Engineer: The target is a KTSC domain-containing protein from the Rhizobium/Agrobacterium group, possibly a single domain of it.

Target sequence: MMPVTVKMSAWQQDQLVREPTLLTAVGLRETLLVTLDYDEARVNFVCRRVEETGTYELEGLPDTVVYTFEKILHS

Starting nanobody, numbered sequentially: EVQLVESGGGLVQAGGSLGLSCSASGLILDLFSNGWYRQAPGKQREFVARITASKRAEYADTVKGRFTISRDNAKNTVYLQMNSLKPEDTAVYYCSSLDLLFFDYWGQGTLVTVSS

Co-folded model of the target and the binder:
């Protein structure tokens, strides 16, 4: 089984605000669930969207920092 | 640009109450863990209270039962209600937010002085 890497990025006005962070799929789940204390339904939804579509964007507003997750497959 | 701006600090007599606010621009606070820290002269910055994305609150033992953290998501603002204040609570109070990439955003602080 090939490991799945998730790239977490932060954007403001379509520009990166700092270097992205790489996590495993398990690391993403732990970050959302344990570190940030998201409820489990929200964690499951985010993780599924990343796995199924390869990308997910947390809900943002104009001019806020927006967070994206991108699945990176090893080739 | 991200800004966290504290307000509500001031001079209060021991036994009194004071409410602090932290307004954010450039961040949606309910995505993160938000906190209050304080630093008295000559001391290290210390944890006071934290509210999680799910609105669970945690407190330092020295403030439990006297301080209450809350967040109004519609106003994008975190509050710290401080009751039964003691001279030991005198400090600069800082608002913080820990984001998904583990970066800490900090405000510039608001001074609280509790006189005996």
């Amino acid at each position: 089984m090939m490991p799945v890497t998730v790239k977490m990025s932060a954007w403001q006005q379509d520009q990166l605000v700092r270097e992205p962070t790489l996590l495993t799929a398990v690391g993403l789940r732990e970050t959302l669930l344990v570190t940030l204390d998201y409820d489990e339904a929200r964690v499951n939804f985010v993780c599924r969207r990343v796995e199924e579509t390869g990308t997910y964007e947390l809900e943002g507003l104009p001019d806020t920092v927006v967070y994206t997750f991108e699945k990176i497959l090893h080739s | 640009e991200v800004q966290l701006v504290e307000s509500g600090g001031g001079l209060v007599q021991a036994g009194g109450s004071l409410g602090l606010s932290c307004s954010a621009s450039g961040l949606i606070l309910d995505l993160f863990s938000n906190g209050w820290y304080r630093q008295a002269p000559g001391k290290q910055r210390e944890f006071v209270a934290r509210i999680t994305a799910s609105k669970r609150a945690e407190y330092a033992d020295t403030v439990k039962g006297r301080f209450t953290i809350s967040r109004d998501n519609a106003k994008n603002t975190v509050y710290l209600q401080m009751n039964s204040l003691k001279p030991e609570d005198t400090a600069v109070y800082y608002c913080s937010s820990l984001d998904l990439l583990f970066f800490d955003y900090w405000g510039q602080g608001t001074l609280v002085t509790v006189s005996s």

Analyst: All structures and binding effects here are model predictions, not experimental findings.

Engineer: Start with D99G/L100F in the binder's CDR3. D99 salt-bridges target R18 and hydrogen-bonds to Y67, while L100 contacts target L36, L58, Y67 and F69. How would you classify the effect?

Analyst: Detrimental, by prediction, with no reliable pose. Glycine removes the charge pair and phenylalanine may crowd its neighbours; either could be responsible.

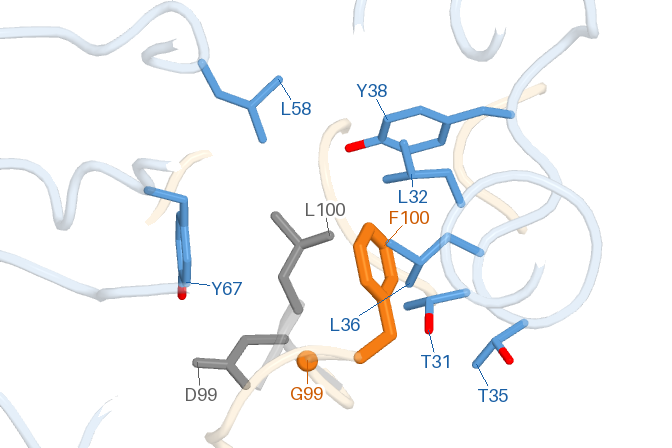
D99G/L100F overlaid on the earlier pose near target L36 and Y67, with old side chains gray, new ones orange and target residues blue. Only one of the repeated predictions is pictured each time, with dashes for its possible hydrogen bonds; the discussion ignores those that don't recur across predictions.

Engineer: L100A/Y105S changes that leucine and a CDR3 tyrosine that hydrogen-bonds to target R18. Is it preferred?

Analyst: No, the incumbent, still the starting design, is predicted to bind better. The variant's placement is uncertain; shorter side chains probably sacrifice packing and the hydrogen bond.

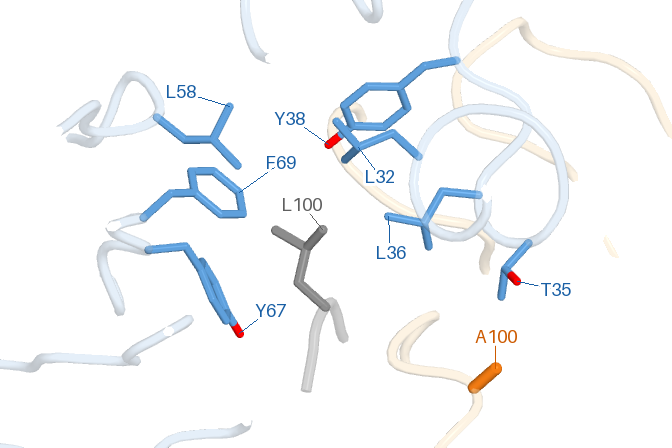
L100A overlaid on the earlier pose near target L36, L58 and Y67.

Engineer: T52I/D99L replaces the aspartate and CDR2's T52, which hydrogen-bonds to target D37. Does affinity stay intact?

Analyst: No, predicted affinity drops, without a dependable pose. Both mutations offer hydrocarbon to charged partners, a likely mismatch.

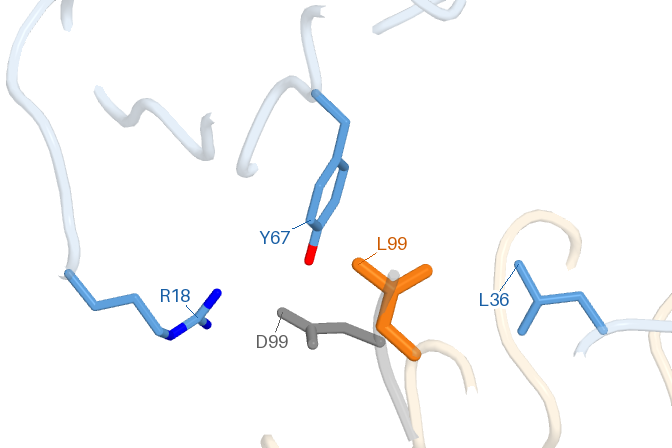
D99L overlaid on the earlier pose near target R18 and Y67.

Engineer: S54L/F103L? CDR2's S54 hydrogen-bonds to target D37's backbone, and CDR3's F103 rests against target R18.

Analyst: Computed to be detrimental, with no settled pose. Leucine offers neither serine's hydroxyl nor an aromatic face for arginine, and either loss may matter.

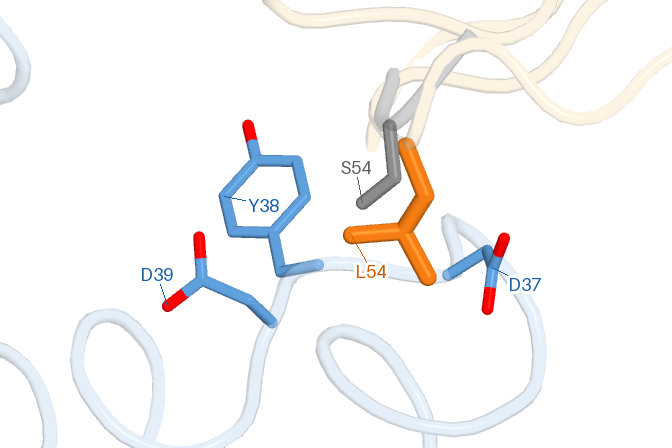
S54L overlaid on the earlier pose near target D37 and Y38.

Engineer: S54N/D99E changes the partners of target D37 and R18. Would it beat the incumbent?

Analyst: No, its modelled binding is weaker and its pose unclear. Polarity and charge survive, so side-chain length may matter at one or both positions.

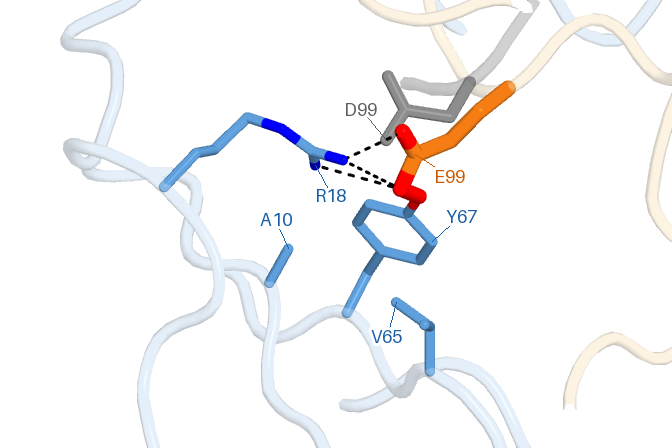
D99E near target R18 and Y67.

Engineer: CDR3's L101 lies against target M8, S9, A10, R18 and Y67. Does L101F leave affinity unchanged?

Analyst: No, predicted affinity increases, making this the incumbent. The ring keeps the same partners and may fill the space better. Binder L100 gains target M8, while binder F102 loses T31.

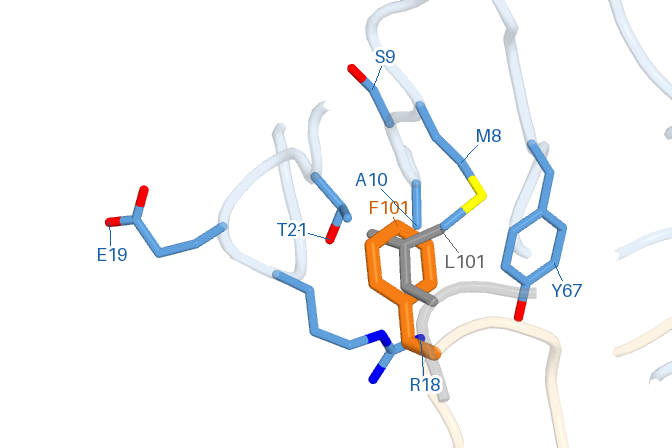
L101F near target M8, A10, R18 and Y67.

Engineer: F101Y/F103N alters that ring and the one against target R18. What is the effect?

Analyst: Strongly detrimental in the prediction, with no trustworthy pose. The added hydroxyl may fit poorly, or R18 may miss its aromatic neighbour.

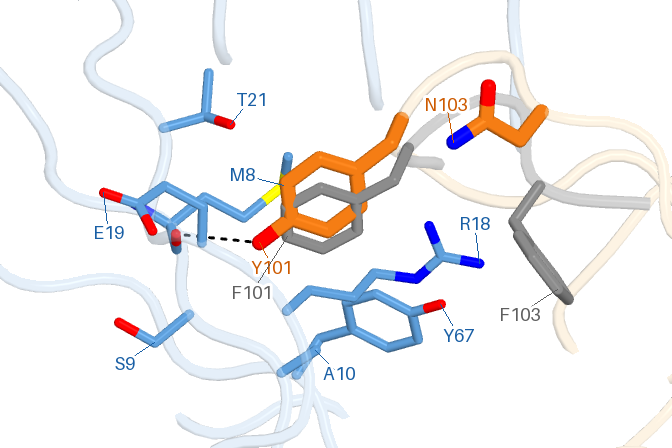
F101Y/F103N near target M8, R18 and Y67.

Engineer: S54R/L100N replaces the serine bonded to target D37 and the leucine now touching target M8, L36 and Y67. Is it preferred?

Analyst: No, the incumbent is expected to bind far better. The pose is unresolved, but asparagine plausibly suits those hydrophobic neighbours badly, and arginine may be too bulky.

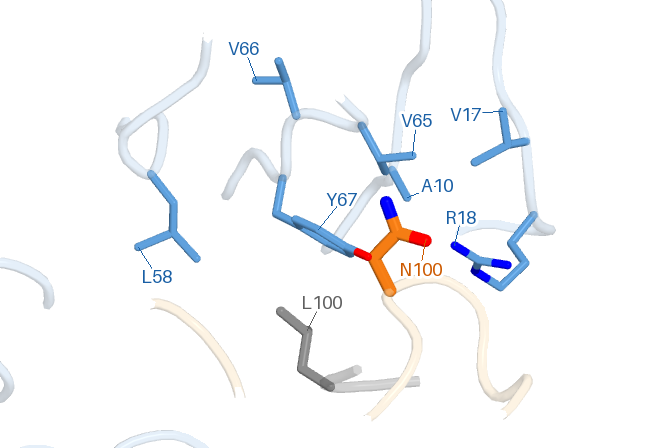
L100N overlaid on the earlier pose near target L58 and Y67.

Engineer: A53P/L100V changes that leucine and CDR2's A53, which touches target Y38. Is affinity the same?

Analyst: No, computed affinity rises, and both mutations carry forward. V100 keeps the leucine's partners. Binder P53 and F32 gain target L36, and binder S54 adds a hydrogen bond to D37. Proline may steady CDR2, though neither mutation is isolated.

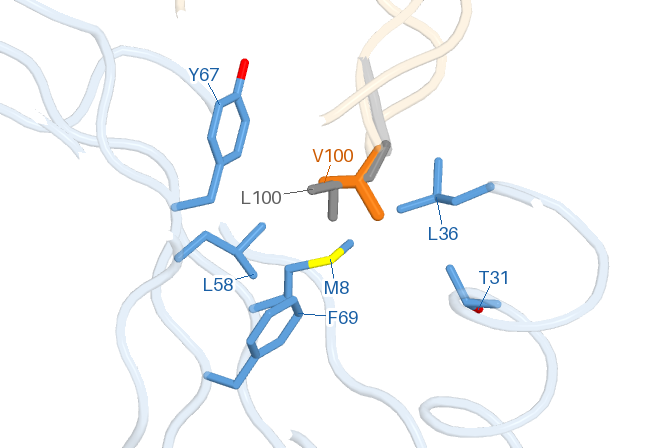
L100V near target M8, L36 and Y67.

Engineer: How would you class T52Y, at the threonine hydrogen-bonded to target D37?

Analyst: Severely detrimental, as modelled. Tyrosine still touches D37 but loses the hydrogen bond, and binder S54 loses its bond to D37's backbone. In this design, the ring may disturb the loop's fit.

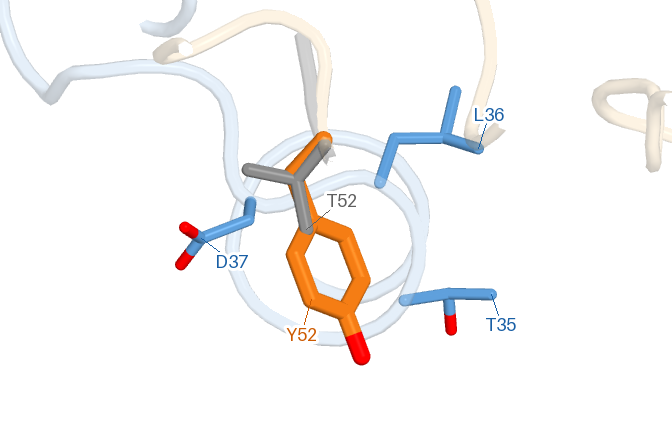
T52Y near target L36 and D37.

Engineer: Does F101Y/F102W beat the incumbent? F101 contacts target M8 through A10, R18, P20 and Y67; F102 touches target T35.

Analyst: No, predicted binding is much weaker, with no convincing pose. Both Y101 variants fare badly, casting suspicion on tyrosine, but each carries another mutation.

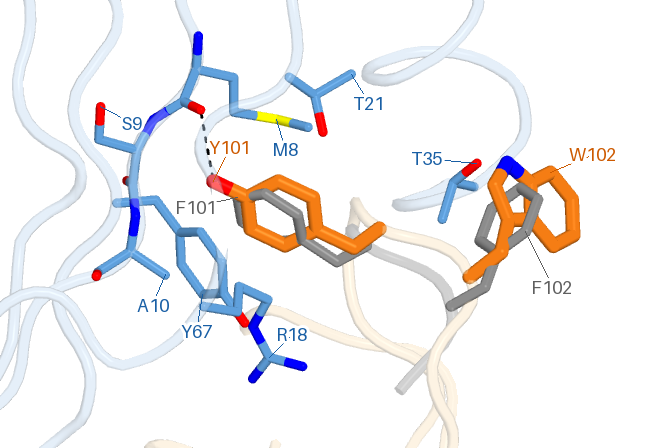
F101Y/F102W near target M8, R18 and T35.

Engineer: D30E/F101E changes the same ring and CDR1's D30, which only grazes target R42. Does affinity hold?

Analyst: No, expected affinity falls sharply, and the pose is indeterminate. Glutamate at 101 may be costly to bury, or repelled by nearby target E19, though D30E could contribute.

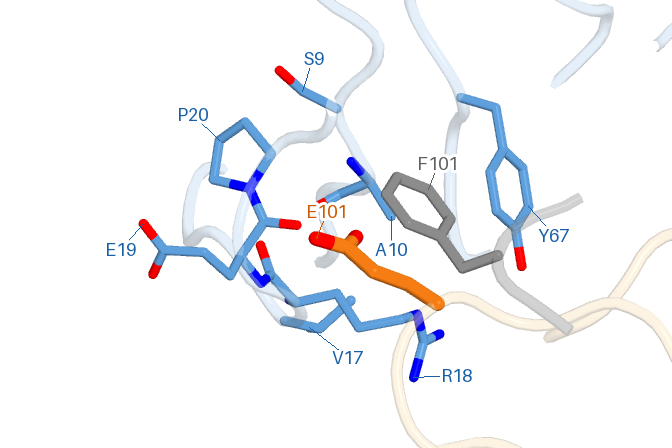
F101E overlaid on the earlier pose near target R18 and E19.

Engineer: CDR1's I28 currently leans on target T64. What is the effect of I28T?

Analyst: Enhancing, by prediction, so it joins the incumbent. Threonine touches target G60 and L61 and hydrogen-bonds to T64 and L61's backbone. Its hydroxyl probably satisfies polar groups that isoleucine cannot. Binder framework N76 also gains L61.

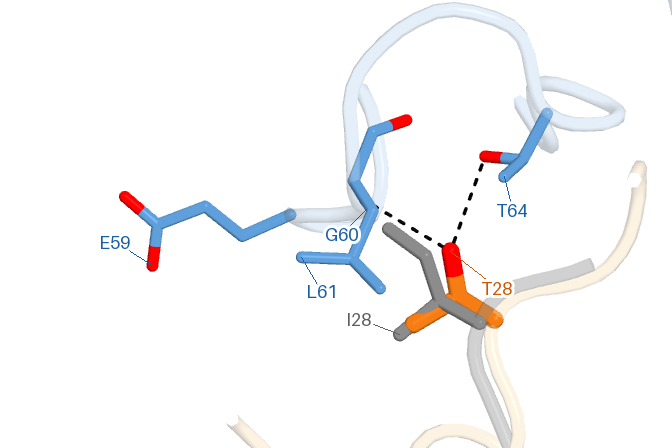
I28T near target G60, L61 and T64.

Engineer: Is D99G alone, replacing the partner of target R18 and Y67, preferred?

Analyst: No, the incumbent is computed to bind far better. Glycine makes no lasting contact, and binder L27 and V100 lose Y67 too. The aspartate appears to anchor the surrounding interface.

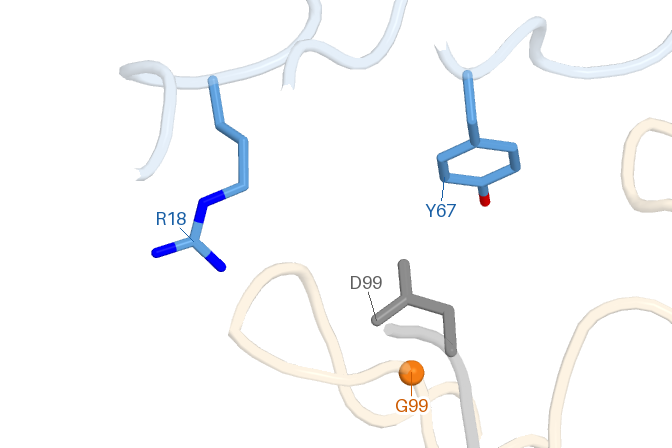
D99G near target R18 and Y67.

Engineer: F101Q/F102L replaces the rings by target M8 and R18 and by target T35. Is affinity unchanged?

Analyst: No, modelled affinity increases, and this becomes the incumbent. Q101 still packs against M8 and R18, and hydrogen-bonds to target R18, T21 and the backbones of M8 and E19. L102 touches target T31 and T35. A neutral amide, unlike glutamate, can both donate and accept hydrogen bonds, which may suit this site, but the mutations share the credit.

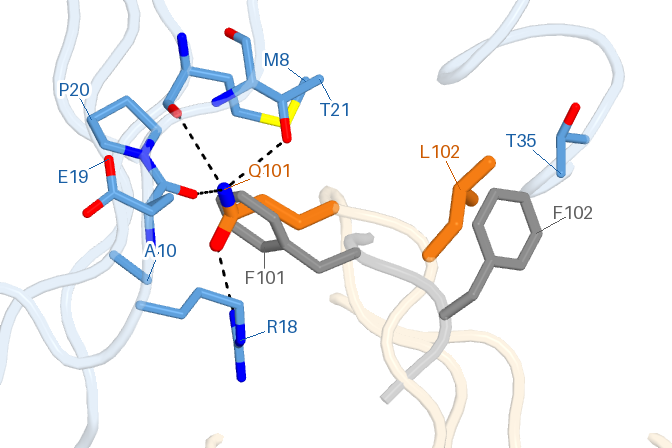
F101Q/F102L near target M8, E19, T21 and T35.

Engineer: How about S33H/D99N? CDR1's S33 just brushes target L36, and D99 still pairs with target R18.

Analyst: Predicted to be highly detrimental, with no credible pose. Asparagine keeps the shape but loses the charge, which probably matters; histidine may also crowd L36.

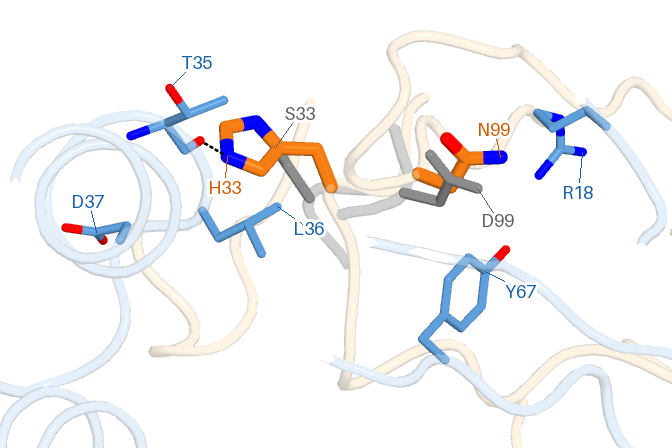
S33H/D99N near target R18, L36 and Y67.

Engineer: Would T52Y/F103Y be preferred? T52 hydrogen-bonds to target D37, and F103 lies against target R18.

Analyst: No, neither is predicted to bind appreciably better, so the incumbent stays. Y52 loses its hydrogen bond but touches target L36 and D37, while Y103 keeps R18. Binder S54 retains its bonds this time. The contacts don't establish whether F103Y or the intervening mutations soften T52Y's earlier penalty.

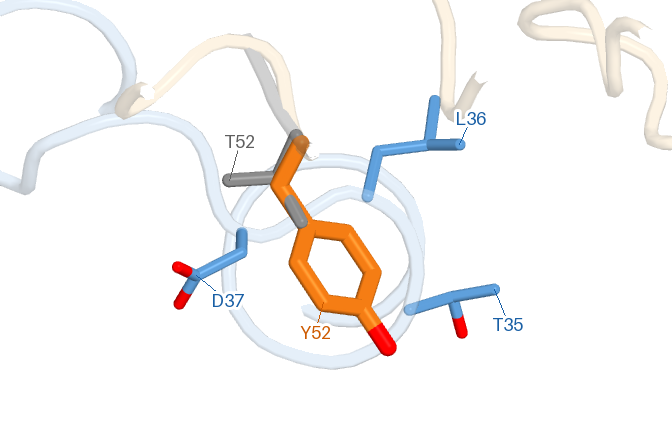
T52Y near target L36 and D37.

Engineer: Which design is best overall?

Analyst: The one carrying I28T/A53P/L100V/L101Q/F102L, with a confidently modelled interface and far better predicted binding than the start.

Its sequence: EVQLVESGGGLVQAGGSLGLSCSASGLTLDLFSNGWYRQAPGKQREFVARITPSKRAEYADTVKGRFTISRDNAKNTVYLQMNSLKPEDTAVYYCSSLDVQLFDYWGQGTLVTVSS

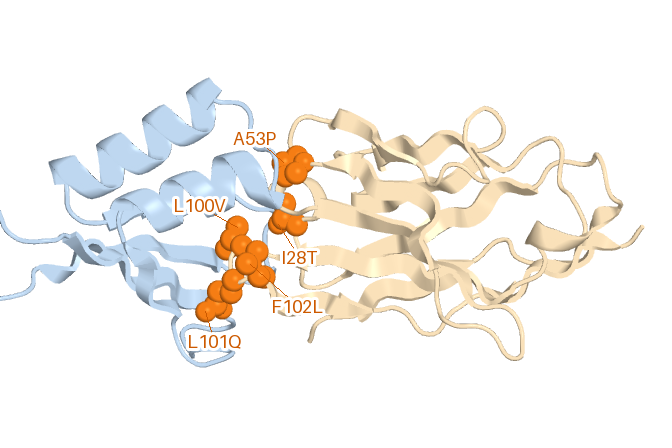
The final complex, with the target pale blue, the binder pale orange and side chains differing from the start as orange spheres.

Engineer: What does this target want from a binder?

Analyst: The predictions favor a CDR3 with aspartate at 99, facing target R18 and Y67. Position 100 suits valine or leucine against target M8, L36 and Y67. At 101, phenylalanine improves on leucine, and glutamine with leucine at 102 does better again. Aromatics at 103 and 105 attend target R18.

In CDR1, they favor threonine at 28, hydrogen-bonding to the target's L61 and T64. In CDR2, they favor small hydroxyl side chains at 52 and 54 and R56's salt bridge around target D37, with proline at 53 against Y38.

Above all, avoid replacing D99. Be wary of alanine, phenylalanine or asparagine at 100, tyrosine or glutamate at 101, and larger residues at 54, though that evidence comes from paired mutations. Tyrosine at 52 is at best neutral.